Client: The target is a bacterial nucleotidyltransferase family protein: MNFELVLRSLIAEFDRLQIRCAAIGGFALGVLGAPRQTMDLDFLVHRDDLTKLDGALTGLGYRRIVRTENVSQYRHDNEVWGSVDFIHAFRKISLAMLQRAKSYPAFGGAQSVKAVEPEDVIGLKVQAMSNDPARKSQELSDIERLAARYGAKLDWDRVQEFYDLFGLGEEAKKLKDRFGHAQ

The starting minibinder is: MEKERKREERKKAVRKMMENLDNKEKFIKLFTLFARDYNTAIIQKLGQSLFEAYLDGDKEGARKVLEEILRQ

Backbone model:
Amino acid sequence: MNFELVLRSLIAEFDRLQIRCAAIGGFALGVLGAPRQTMDLDFLVHRDDLTKLDGALTGLGYRRIVRTENVSQYRHDNEVWGSVDFIHAFRKISLAMLQRAKSYPAFGGAQSVKAVEPEDVIGLKVQAMSNDPARKSQELSDIERLAARYGAKLDWDRVQEFYDLFGLGEEAKKLKDRFGHAQ
Amino acid sequence: MEKERKREERKKAVRKMMENLDNKEKFIKLFTLFARDYNTAIIQKLGQSLFEAYLDGDKEGARKVLEEILRQ
């Protein structure tokens, strides 16, 4: 997948159609300044914008291969365009993540990409880490890189809240002790 | 086949979660074990939706997400 090409095209359509969405997952790490290699392009999208989203993606040559109440998947026959996945936001937690989402410079400043906040990426990764011990090492590394990147700028109370939901409150205190004073 | 065995294991895990929607501690343990064993992008995304529904207290929504997972 050519992430820059795909994102430039998607962002242009999202802006033109006023589609409410924000990057999540491994790609969001890159946007937030903690990049690692990823094969996936994932977004949260407002449920009310799904019809506009479908028109935008099919207009770019994507086929919709999954649509449920909760998720959509789009695939392109040209592997340069790859696949794009969406989680539908209509519940309290994900709607709040969309509300807090901000635009960040990407690709050397050539574009602005909307992504969920660092605290929300951490929260999604705490959930993923709790769910998959085989991925625990990667998820923890991602969390630590974000914590190091943002330091005292993180809303550590929100980070604590996410960890507490999974019974990991002591791990959040350790993380804050290690990174909460960095700039 | 490996693919068919994994599908049956997923179905059993999802049924256990449905049976325990009213037991938060057990549901979270079952969800943790389920997430360990699934490996498709769609099921991973549905797992995030499942957890969001459950944390919001939307047990009917959680049941519907579990039904979507069963159909995968």

Consultant: All structures here are modelled, so every effect on binding is a prediction rather than a measurement.

Client: Do p.Glu52Arg and p.Val65Leu together make this binder stickier?

Consultant: No, it is predicted to be far less sticky, with no reliable placement on the target. Binder Glu52 lies against target Arg91, Ile93 and Ser94, hydrogen-bonding to Ser94, while binder Val65 only grazes the target. Arginine beside Arg91 may be repelled, but the edits cannot be judged separately.

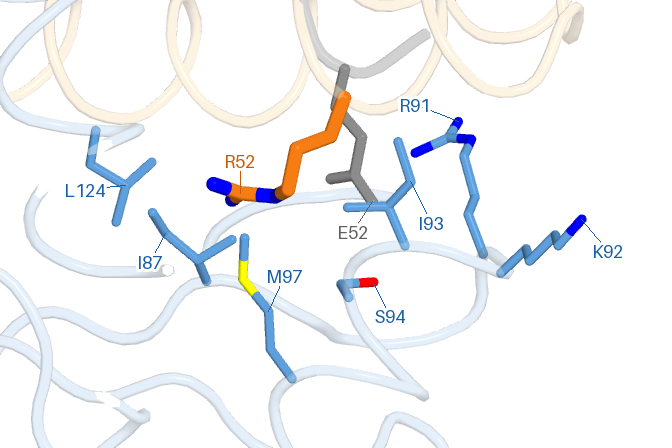
The edit p.Glu52Arg near target Arg91, Ile93 and Ser94, with the old side chain gray, the new one orange and target residues blue. Only one of the repeated predictions is pictured each time, with dashes for its possible hydrogen bonds; a bond that most other predictions lack is treated as absent in the text.

Client: If p.Glu68Leu were the only change to the starting design, would binding remain the same?

Consultant: No, predicted binding falls sharply, and no convincing complex emerges. Binder Glu68, in helix 4, hydrogen-bonds to target loop residues Thr68 and Asn70. Leucine's side chain cannot, which probably outweighs removing a negative charge near target Glu69.

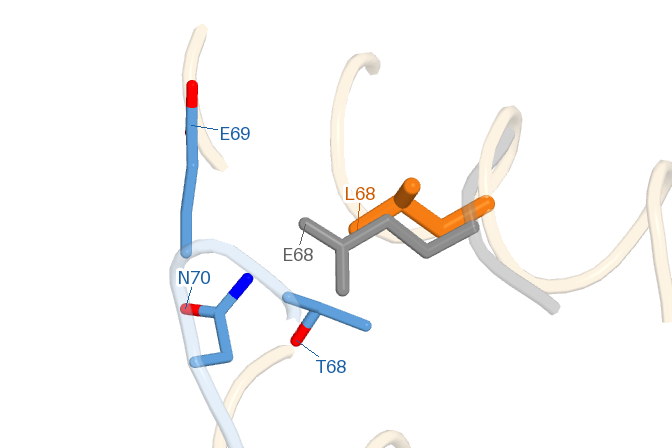
The edit p.Glu68Leu beside target Thr68, Glu69 and Asn70.

Client: I'm planning to introduce p.Ala35Ser. What happens to binding?

Consultant: Predicted binding stays put, so alanine remains. In helix 2, binder Ala35 rests on target Asn131, whereas serine just brushes target Gln127. Either small residue seems acceptable.

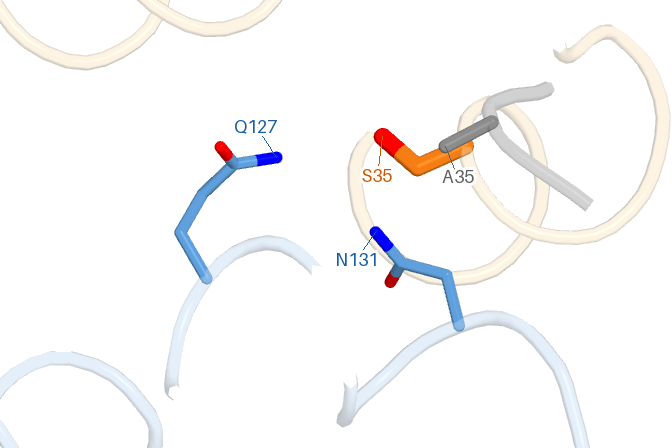
The edit p.Ala35Ser with target Gln127 and Asn131.

Client: Does p.Lys45Trp make this a weaker binder?

Consultant: Yes, it is predicted to be weaker. Binder Lys45, in helix 3, forms salt bridges with target Asp42 and Asp85. Tryptophan adds contact with target Ile24 and Val71, but that apparently cannot replace the charge pairing.

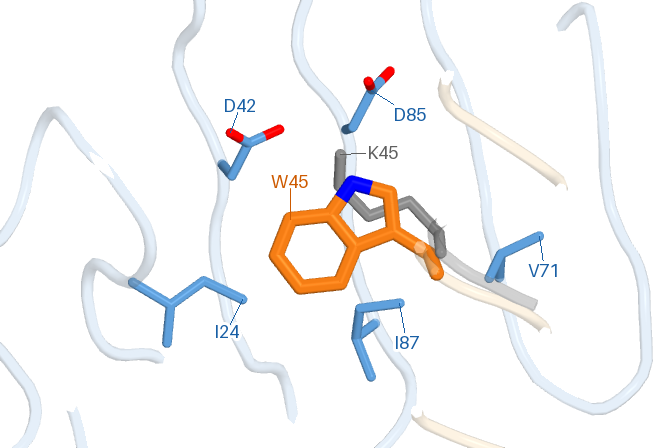
The edit p.Lys45Trp among target Ile24, Asp42, Val71, Asp85 and Ile87.

Client: Is binding lower or higher after p.Thr40Ser?

Consultant: Neither; it is predicted to be essentially the same. Neither residue makes lasting target contact from this binder loop, and we keep the starting design.

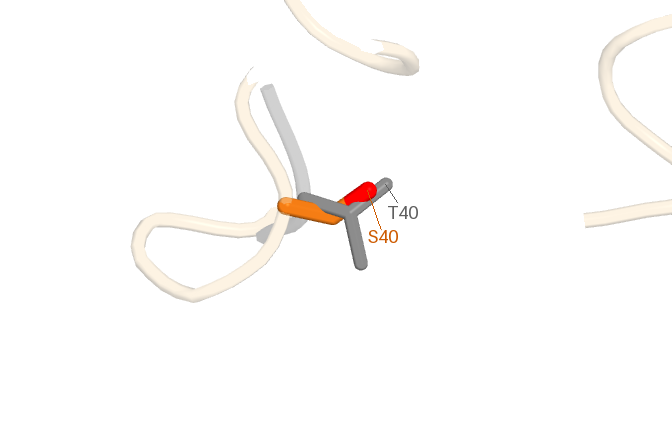
The edit p.Thr40Ser, with no target residue close enough to draw.

Client: Do p.Phe51Ile and p.Gly61Leu make the binder stickier?

Consultant: No, far less sticky in the prediction, which finds no dependable binding position. Binder Phe51 presses against target Gln127 and Phe166, while binder Gly61 skims target Arg91. Losing the aromatic ring or crowding the glycine site could each be responsible.

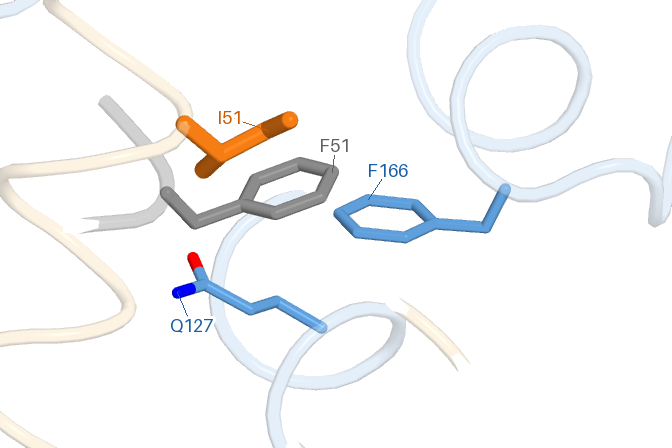
The edit p.Phe51Ile beside target Gln127 and Phe166.

Client: With p.Thr32Ser as the only difference, would binding remain the same?

Consultant: No, it is predicted to increase, making this the best design so far. Binder Thr32 leans on target Ser130, whereas serine hydrogen-bonds to that residue's backbone. Binder Asn39 also gains a hydrogen bond to target Asp132. Dropping the methyl group may let helix 2 settle more favorably.

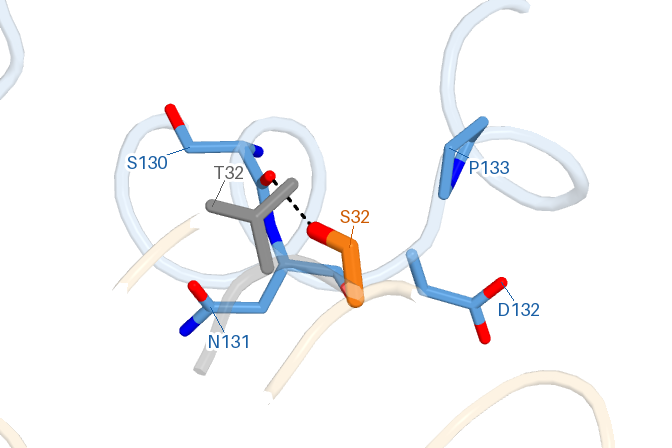
The edit p.Thr32Ser near target Ser130, Asn131, Asp132 and Pro133.

Client: Suppose I add p.Asn39Asp to that design. What happens?

Consultant: Predicted binding decreases. The binder loop loses its hydrogen bond to target Asp132, plausibly because the negative charges repel. The bond from binder Ser32 to target Ser130 also disappears, and we keep Asn39.

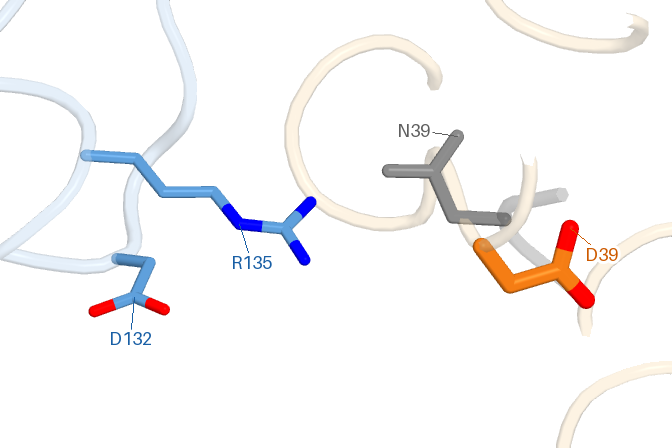
The edit p.Asn39Asp near target Asp132 and Arg135.

Client: Do p.Gly61Tyr and p.Glu68Arg make it a weaker binder?

Consultant: Yes, much weaker by prediction, with no trustworthy docked arrangement. Arginine might seem suited to target Glu69, but it replaces binder Glu68, which hydrogen-bonds to that residue's backbone and to target Thr68 and Asn70. Tyrosine also adds bulk near target Arg91, so the cause is unresolved.

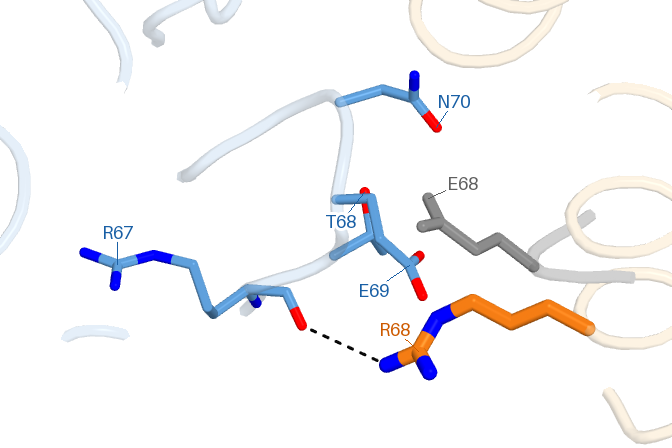
The edit p.Glu68Arg beside target Arg67, Thr68, Glu69 and Asn70.

Client: Is binding lower or higher after p.Phe31Leu and p.Ser49Glu?

Consultant: Much lower, the models suggest, and the binder's placement becomes uncertain. Binder Phe31 sits against target Asn131, and binder Ser49 against target Asn70. The lost ring could matter, as could a longer, charged residue at position 49.

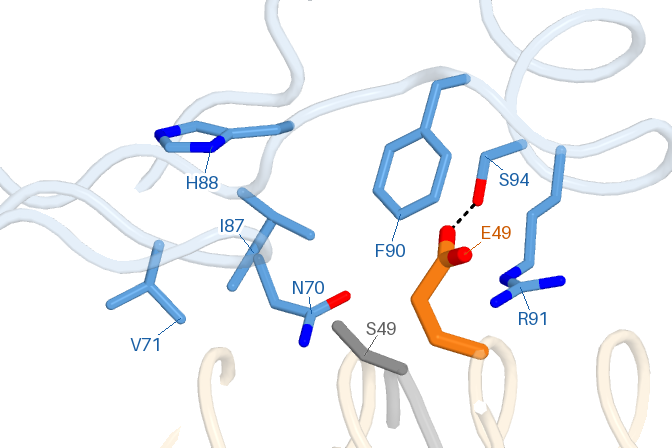
The edit p.Ser49Glu near target Asn70, Val71, Ile87 and Arg91.

Client: Do p.Gln44Trp and p.Asp56Lys make it stickier?

Consultant: No, it is expected to be far less sticky, with no credible complex. Binder Gln44 hydrogen-bonds to target Arg135, and binder Asp56 lightly touches target Arg91 and Lys92. Tryptophan may disrupt that bond, and lysine puts positive charge beside positive residues, but this round cannot separate the two.

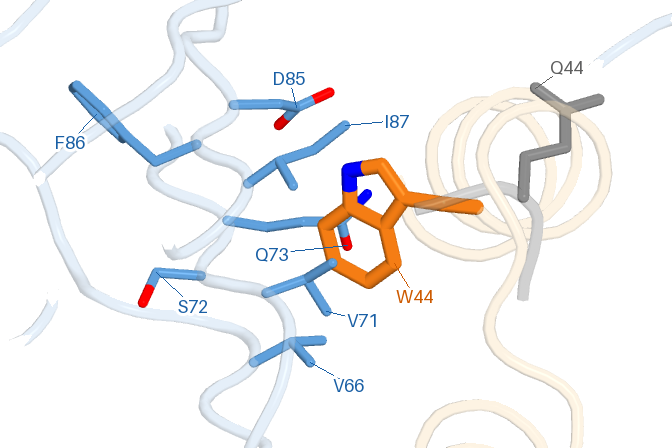
The edit p.Gln44Trp near target Val71, Gln73, Asp85 and Ile87.

Client: If p.Asp56Gln were the only difference from the best design so far, would binding remain the same?

Consultant: No, predicted binding increases, and we carry this edit forward alongside Ser32. Glutamine rests against target Arg91, which aspartate only grazes, and binder Glu52 gains a hydrogen bond to the backbone of target Ile93. Reach seems more useful here than negative charge.

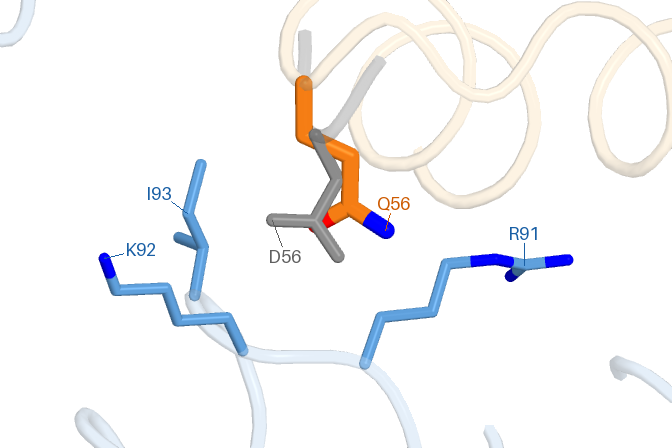
The edit p.Asp56Gln beside target Arg91, Lys92 and Ile93.

Client: What happens to binding if I introduce p.Glu52Asp?

Consultant: Predicted binding decreases steeply. The shorter binder side chain keeps its charge and its hydrogen bonds to target Ile93 and Ser94, but no longer nestles against Ser94. Contacts shift elsewhere too, including the loss of binder Leu55 against target Phe166. Length may matter, though these changes do not fully explain so large a drop.

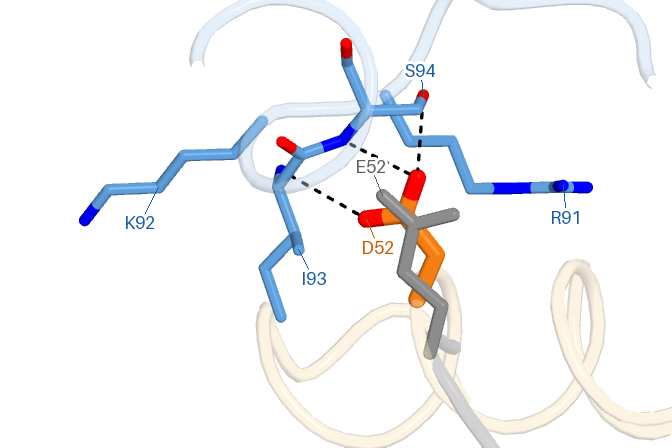
The edit p.Glu52Asp with target Arg91, Lys92, Ile93 and Ser94.

Client: Do p.Ile28Phe and p.Gln48Ile make this a weaker binder?

Consultant: No, a stronger one by prediction, and both join the best design so far. Binder Ile28 scarcely reaches target Asn131, whereas phenylalanine meets target Phe166. At binder position 48, isoleucine keeps glutamine's contacts with target Ile87 and Leu124, offering a nonpolar match. Both changes make chemical sense, but neither can be credited alone.

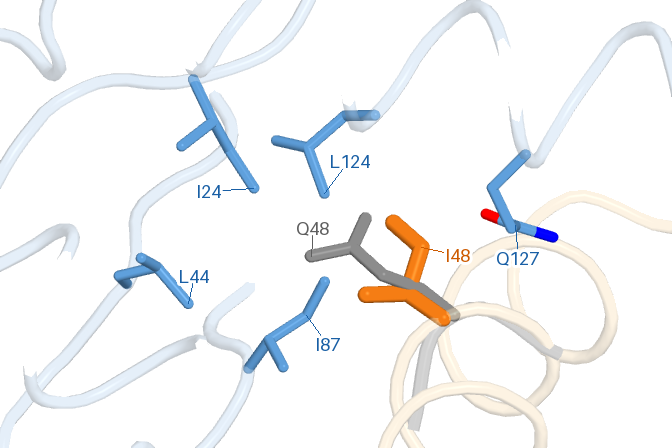
The edit p.Gln48Ile near target Ile24, Ile87, Leu124 and Gln127.

Client: Is binding lower or higher after p.Glu52Asn?

Consultant: Predicted binding is far lower. Asparagine still touches target Ile93, but loses binder Glu52's contact with target Arg91 and its hydrogen bonds to target Ile93 and Ser94. Since aspartate also fares badly, the site probably needs glutamate's reach, and perhaps its charge as well.

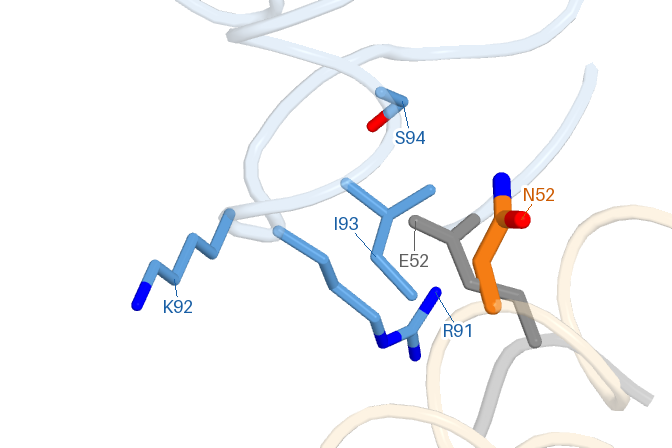
The edit p.Glu52Asn with target Arg91, Lys92, Ile93 and Ser94.

Client: Does p.Leu55Asp make the binder stickier?

Consultant: No, it is predicted to be less sticky, so leucine stays. Binder Leu55 lies against target Phe166, while aspartate touches target Ile93 instead, and binder Phe28 also loses Phe166. A charge probably suits this hydrophobic patch poorly.

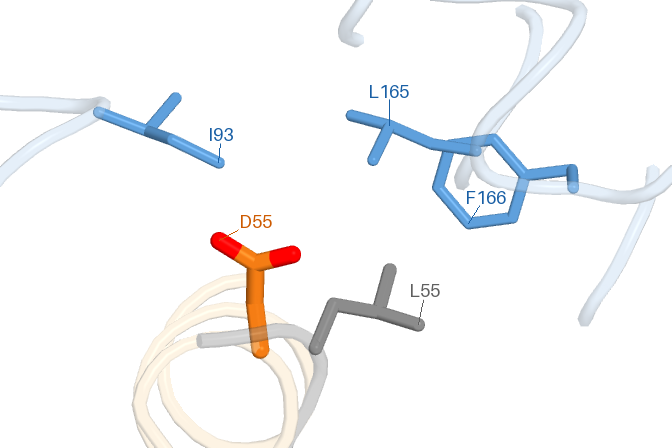
The edit p.Leu55Asp among target Ile93, Leu165 and Phe166.

Client: Which design is best overall?

Consultant: The one combining p.Ile28Phe, p.Thr32Ser, p.Gln48Ile and p.Asp56Gln. It is predicted to bind far better than the start, with a confidently modelled interface.

Its sequence is: MEKERKREERKKAVRKMMENLDNKEKFFKLFSLFARDYNTAIIQKLGISLFEAYLQGDKEGARKVLEEILRQ

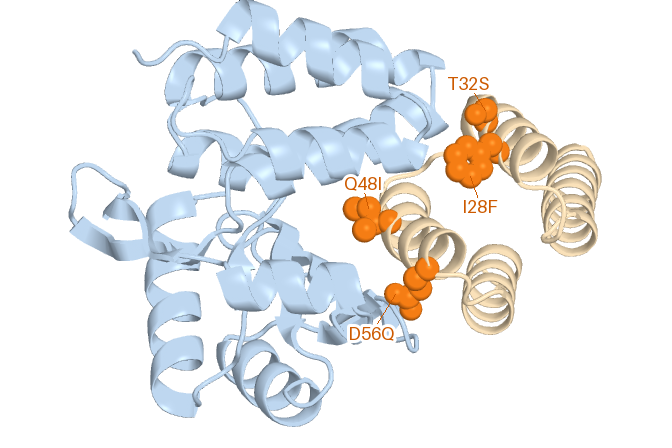
The whole final complex, with the target pale blue, the binder pale orange and side chains that differ from the start as orange spheres.

Client: What does this target want from a binder?

Consultant: The predictions favor three polar anchors on the binder: Lys45 pairing with target Asp42 and Asp85, Glu52 reaching target Arg91, Ile93 and Ser94, and Glu68 hydrogen-bonding to the target's Thr68 to Asn70 loop.

They also favor hydrophobic binder residues, with Phe28, Phe51 and Leu55 around target Phe166, and Ile48 against target Ile87 and Leu124. Of these, only Leu55 is tested on its own.

Neutral polar binder residues complete the interface: Ser32 bonds to the target backbone, at Asn131 in the final model, Asn39 bonds to target Asp132, and Gln56 reaches target Arg91 and Lys92. Binder positions 35 and 40 tolerate serine without benefit.

The predictions argue against shortening binder Glu52, swapping Lys45 or Glu68 for hydrophobic residues, and placing negative charge at binder positions 39 or 55.